Scientist: The starting design is a nanobody against a DUF433 domain-containing protein from Truepera sp., with each chain numbered sequentially.

Target: MAIALEPIPLPLTADEHGVVRVTGTRVPIDFIVYDYRNGATAEDIVEHYPTLKLSDVHAVLSYYLEHRREVDAYVAEQEGLANAKRHEVERAYQRKDLRERLLARLQNPPPDSSR

Starting nanobody: QVQLQESGGGLVQAGGSLTLSCAVSGLTDDINGVGWFRQAPGKEREFVAAIRSILGLTYYTDSVKGRFTISRDNAKNTVFLQMNSLKPEDTAVYYCAASRSANPRGSRQPEKYDYWGQGTQVTVSS

Computed backbone of the complex, before any changes:
């Protein structure tokens, strides 16, 4: 008796913003790749993201190993976008903090400078 | 250091079909997307279709959905645009373009493409 050999659908979907996630979940492929790079097994990854099915994690890792260059480039570019957003927030905070220090100085001048 | 050569253009009657080919050569390891754009006389260049390395994702402008199919033959470094049910409005110079960006978000934007072919004329007569 022969086993039927049907393709298993790849459980990855890209949204309109280009973010690739495990189909039916909010988990980006990036999170699976990061865990794998840090030595996580598929079972470890499911414990970390309990909405994932073990079979889906194995399928994603299999895809990653066969398409490492493309996935690594994708993950690196997504990481760059996240870092740029963090730096913009940090710069805005620094400008706000400087403004607040200047306003405080005008309201409460240092005693040495007035004397 | 990446070169793109289009072929397959020509004259065809409305309702007919053509297949465009884009041969990609040179240092192709950096290419993460290939797209087709077209420009009719007196009009701006517009997006037609793109295929990405990640997931093999494909994108189409609305006016060609269901009629055009983009595909890739990695063994030959060739991207194809199958054009069926051609209309006179499809008449244009078709350009192949390649992108180093790994982010699929910019696939429709010509400024996200780093290398461009010379173009091939497609003329659809009524």

How does it sit?

Colleague: Every structure and binding outcome here is a computed prediction, not a measurement. In the binder's CDR2, L55 nestles against target L12, V20 and Y63, with a backbone hydrogen bond to Y63. Binder S53 meets target E70, I54 meets V71 and Y74, and L57 meets A14. CDR3 lies along target A73, Y74 and E77 and reaches H17 and G18, while the backbone of D29 in CDR1 hydrogen-bonds to target R69.

Scientist: Do the binder changes I to P at position 31, I to M at 54, L to F at 55 and N to T at 103 make predicted binding less effective?

Colleague: Yes, far less, and the variant has no reliable placement. I31 only grazed target R69, and N103 lay against E77. I54 and L55 filled a hydrophobic patch that flexible methionine and bulky phenylalanine may fit poorly, but no one change can be blamed.

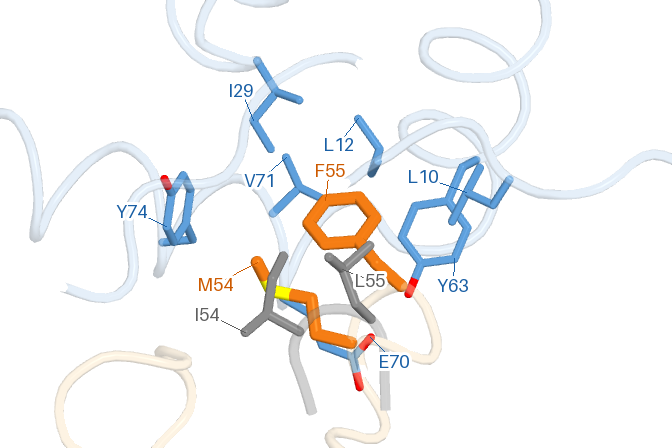
L to F at 55 and I to M at 54 near target L12, Y63, V71 and Y74, with old side chains gray, new ones orange and target residues blue. Each close-up shows one of several predicted models, with close polar atoms joined by dashes; the text goes by what most predictions agree on, which may be fewer bonds.

Scientist: Is L to S at position 55 alone predicted to improve on the starting design?

Colleague: No, it is a large step backward, leaving the binding position uncertain. Small, polar serine cannot cover target L12, V20 and Y63 as leucine does, which suggests this leucine is a hydrophobic anchor.

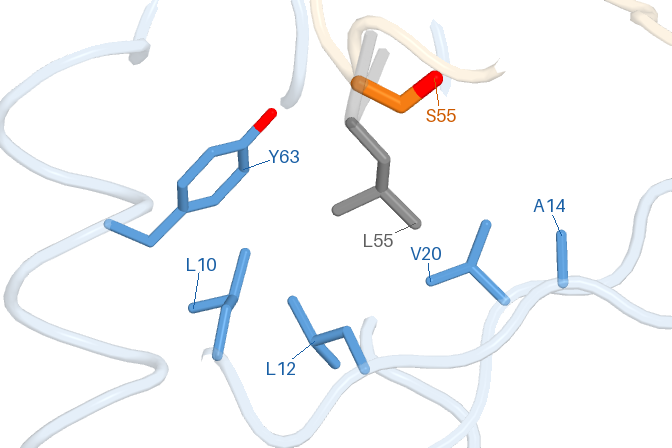
L to S at 55, overlaid on the earlier pose near target L12, V20 and Y63.

Scientist: Do I to Y at position 31, S to E at 101 and A to V at 102 leave predicted binding intact?

Colleague: No, they impair it severely, and no dependable arrangement emerges. S101 hydrogen-bonded to target E77, which glutamate could repel. Valine may crowd target A73 and Y74, where A102 fitted closely. The tyrosine's part, near target R69, is unknown.

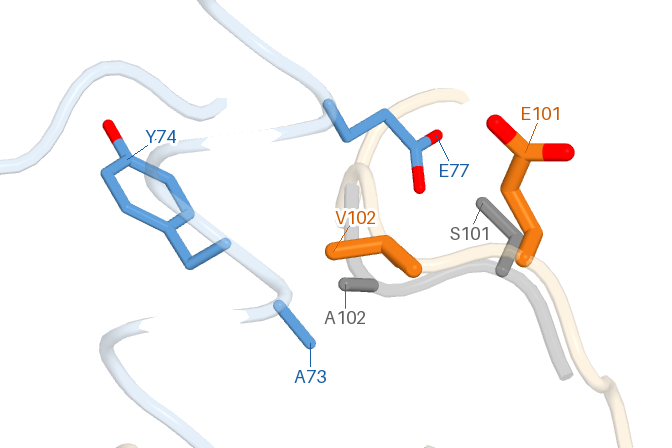
A to V at 102 and S to E at 101, overlaid on the earlier pose near target A73, Y74 and E77.

Scientist: Would T to I at position 28 be expected to outcompete the starting design?

Colleague: Plausibly not; they look evenly matched. Neither side chain at this CDR1 position keeps contact with the target, so the extra hydrophobic surface has no apparent partner. T28 stays.

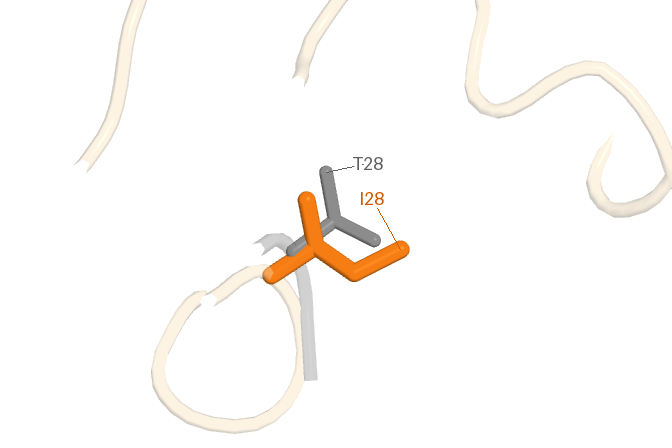
T to I at 28, with no target residue close enough to draw.

Scientist: Should I expect R to L at position 52 to leave binding intact, or change it?

Colleague: The prediction is a change for the better, making this the best design so far. Neither residue touches the target steadily, so contacts don't explain the gain. Leucine might help shape the adjoining CDR2 loop.

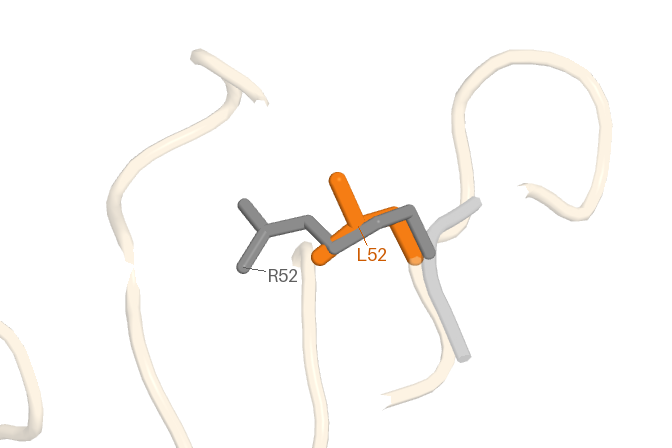
R to L at 52, with no target residue close enough to draw.

Scientist: With L52 kept, do I to K at position 54, L to I at 55 and L to V at 57 improve the modelled fit?

Colleague: No, predicted binding worsens greatly, with no trustworthy placement. Lysine brings charge to where I54 met target V71 and Y74. Isoleucine and valine branch nearer the backbone than leucine, which could spoil the fit around target Y63 and A14, respectively. Their effects can't be separated.

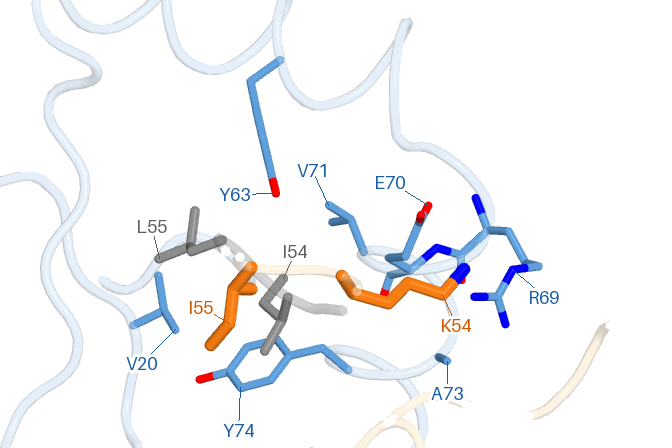
L to I at 55 and I to K at 54, overlaid on the earlier pose near target V20, Y63, V71 and Y74.

Scientist: Do S to K at position 101, N to L at 103 and P to I at 104 weaken predicted binding?

Colleague: Yes, greatly. K101 loses serine's hydrogen bond to target E77 despite its complementary charge, and L103 only brushes E77, losing a backbone bond. I104 still meets target G18 and Y74, but lacks proline's rigidity. Binder R105 gains target Q78 and L81, while I54 loses V71. A loosened hold on E77 is a plausible cause.

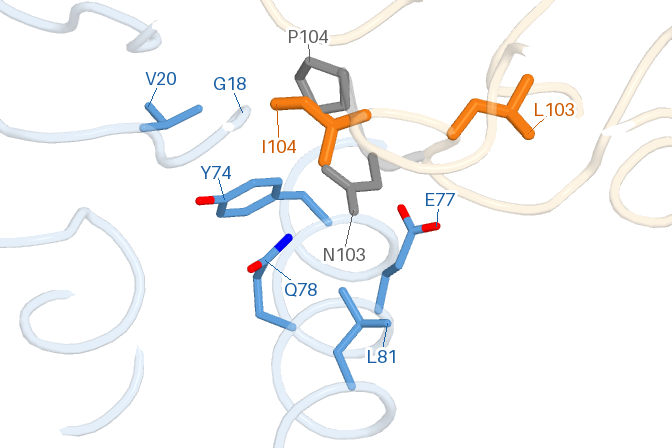
P to I at 104 and N to L at 103 near target G18, Y74, E77 and Q78.

Scientist: Are R to G at position 105, G to A at 106 and P to E at 110 a predicted improvement on the best design so far?

Colleague: Yes, an improvement, and all three carry forward. R105 lay against target H17 and hydrogen-bonded to its backbone, whereas glycine only skims H17 and G18. Positions 106 and 110 have no lasting target contact before or after. Binder N103 now reaches target L81, so CDR3 may settle differently, though no single change gets the credit.

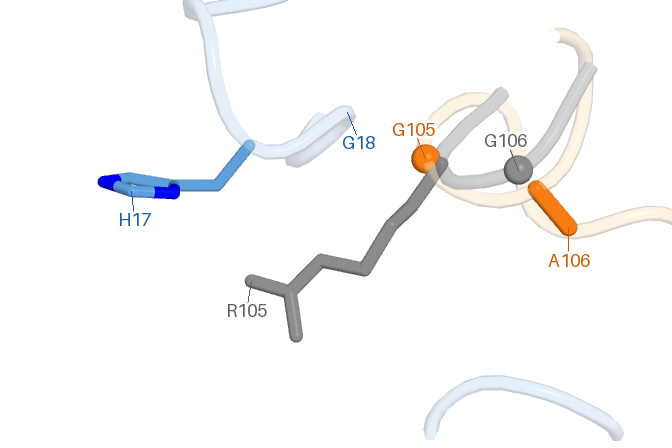
R to G at 105 and G to A at 106 near target H17 and G18.

Scientist: Do S to R at position 53, S to D at 101, N to S at 103 and G to E at 105 preserve predicted binding?

Colleague: No, it suffers badly, and the pose becomes unreliable. In the best design so far, S53 hydrogen-bonds to target R69, S101 and N103 bond to E77, and G105 skirts H17. Aspartate beside E77 could be repelled, but that is one suspect among four.

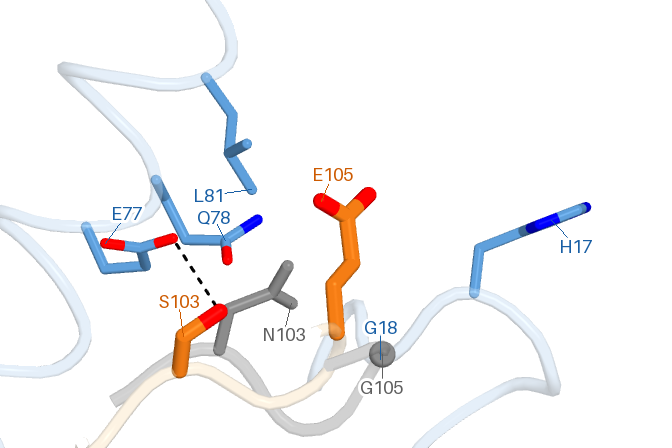
N to S at 103 and G to E at 105 near target H17, G18, E77 and L81.

Scientist: Would N to S at position 32, S to Y at 53, L to P at 55 and R to Y at 100 be expected to outcompete the best design so far?

Colleague: No, the variant would plausibly lose by a wide margin, and it cannot be placed with confidence. N32 and S53 both hydrogen-bonded to target R69, while R100 had no regular partner. Proline removes the leucine anchor and the backbone NH at 55, which may be damaging enough alone.

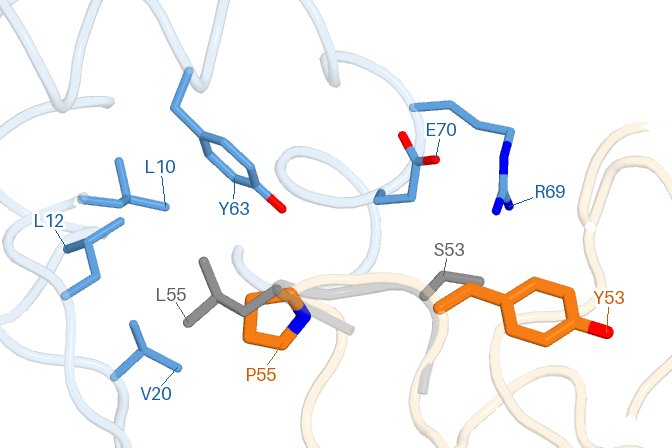
L to P at 55 and S to Y at 53, overlaid on the earlier pose near target L12, Y63, R69 and E70.

Scientist: Should I expect A to S at position 102 to alter binding?

Colleague: Yes, the prediction is worse. Serine keeps alanine's contacts with target A73, Y74 and E77, and adds hydrogen bonds to E77 and the backbone of A73 and Y74. Those bonds may not repay the cost of stripping water from a hydroxyl in this snug spot.

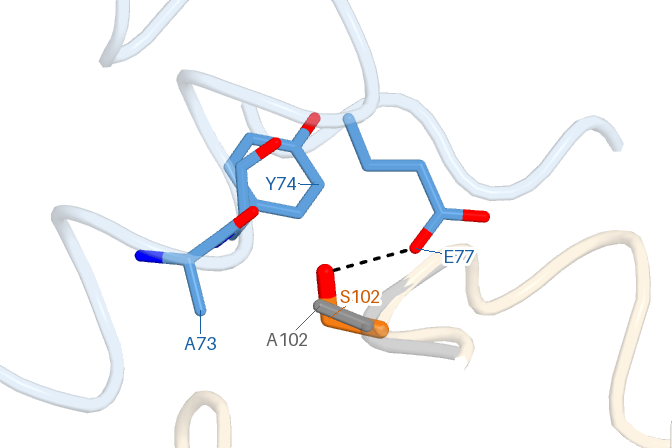
A to S at 102 near target A73, Y74 and E77.

Scientist: Does L to I at position 57 improve modelled complementarity?

Colleague: No, predicted binding worsens. Both residues rest against target A14, but binder I54 loses target V71. Branching next to the backbone may nudge CDR2 out of place.

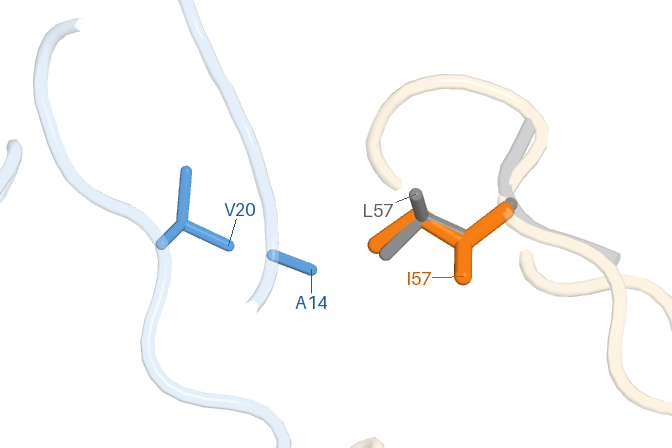
L to I at 57 near target A14 and V20.

Scientist: Do D to P at position 29, L to V at 55 and Y to S at 59 make predicted binding less effective?

Colleague: Yes, much less. P29 keeps the backbone bond to target R69, while S59 loses tyrosine's faint touch on A14. V55 retains target L12 and Y63, backbone bond included, and meets L10, but loses V20. Valine may be too short, though it isn't tested alone.

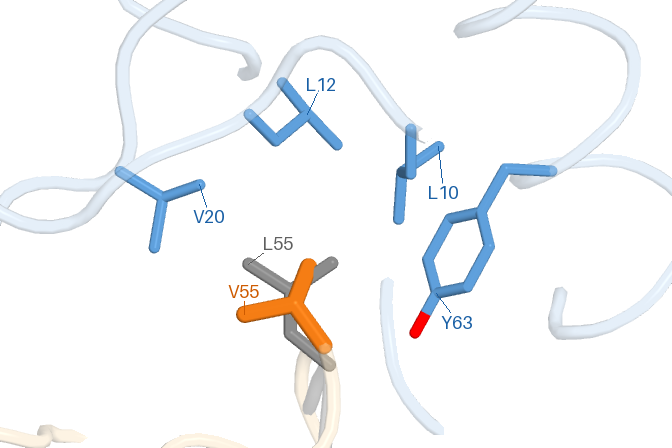
L to V at 55 near target L10, L12, V20 and Y63.

Scientist: Are G to A at position 33, S to R at 53, I to L at 54 and S to A at 107 a predicted improvement?

Colleague: Yes, and together they become the best design so far. R53 lies against target E70 as serine did, perhaps adding favorable charge, and L54 keeps V71 and Y74. Positions 33 and 107 remain without stable target contact. Hydrogen bonds from binder 29, 32 and 53 to target R69 disappear, though D29 now leans against it, and N103 loses target L81. The source of the gain is unresolved, but those bonds look dispensable.

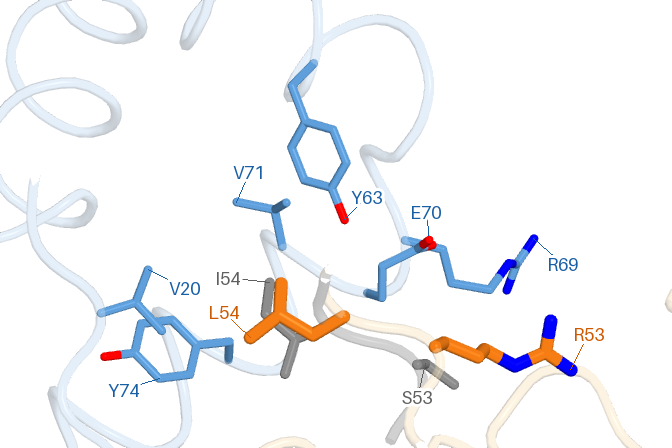
I to L at 54 and S to R at 53 near target R69, E70, V71 and Y74.

Scientist: Does N to F at position 103 leave predicted binding intact?

Colleague: Yes, essentially untouched, so N103 stays. Phenylalanine keeps the backbone bond to target E77 and adds contact with G18, Q78 and L81, while binder D29 loses target R69. The larger footprint brings no apparent net benefit.

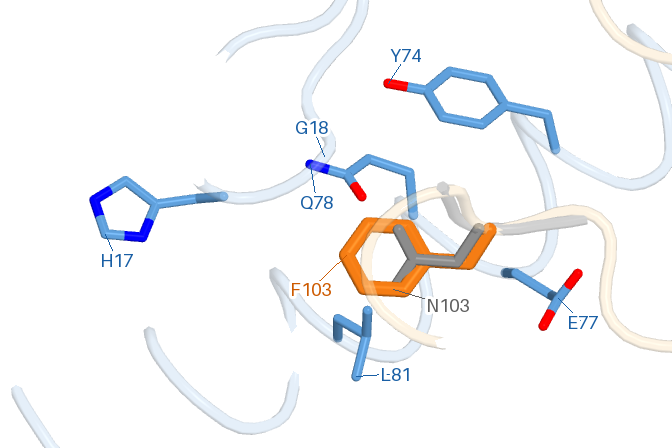
N to F at 103 near target G18, E77, Q78 and L81.

Scientist: Would L to M at position 55, Y to L at 59 and G to L at 105 be expected to outcompete the best design so far?

Colleague: No, plausibly the variant would lose. M55 keeps target L10, L12 and V20 and the backbone bond to Y63, but no longer rests against that tyrosine. L59 loses the slight contact with target A14, and L105 settles against H17. A looser anchor could be responsible, but the changes come together.

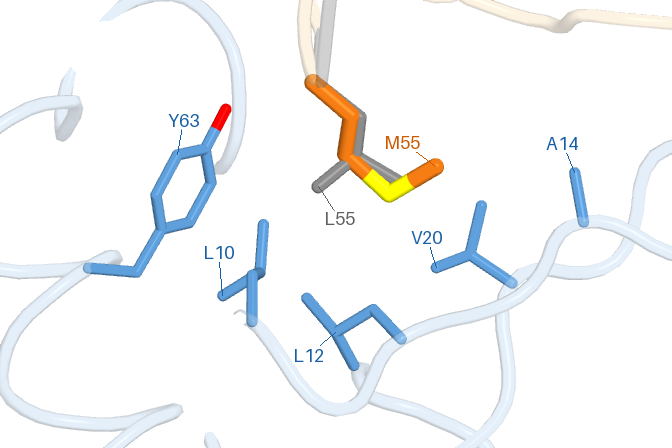
L to M at 55 near target L10, L12, V20 and Y63.

Scientist: Should I expect G to R at position 105 to change binding?

Colleague: No, it is predicted to stay about the same, so G105 remains. Like glycine, arginine only grazes target H17 and G18. This suggests the earlier gain owed more to A106 or E110 than to removing arginine.

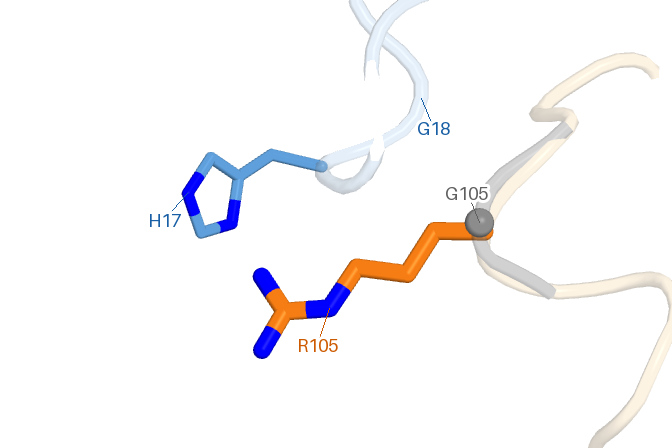
G to R at 105 near target H17 and G18.

Scientist: Which design is best overall?

Colleague: The one carrying A33, L52, R53, L54, G105, A106, A107 and E110. It is predicted to bind far better than the start, with a confidently modelled interface.

Final nanobody: QVQLQESGGGLVQAGGSLTLSCAVSGLTDDINAVGWFRQAPGKEREFVAAILRLLGLTYYTDSVKGRFTISRDNAKNTVFLQMNSLKPEDTAVYYCAASRSANPGAARQEEKYDYWGQGTQVTVSS

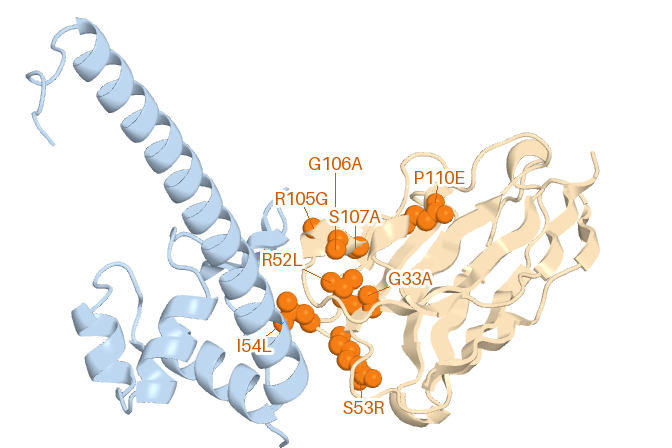
The whole final complex, with the target pale blue, the binder pale orange and side chains that differ from the start as orange spheres.

Scientist: What does this target want from a binder?

Colleague: The predictions favor a hydrophobic CDR2, with leucine at 55 against target L10, L12, V20 and Y63, leucine or isoleucine at 54 against V71 and Y74, and leucine at 57 against A14. Arginine at 53 is accommodated beside target E70, and leucine at 52 helps without steady contact.

In CDR3 they favor serine at 101 bonding to target E77, alanine at 102 against A73 and Y74, backbone bonds from 102 and 103 to E77, and keeping proline at 104 against G18 and Y74. Position 103 accepts asparagine or phenylalanine, and 105 glycine or arginine.

Avoid serine at 55 or 102 and isoleucine at 57. Other replacements at 55, and charges at 54 or 101, also look unfavorable, although that evidence comes only from combined changes.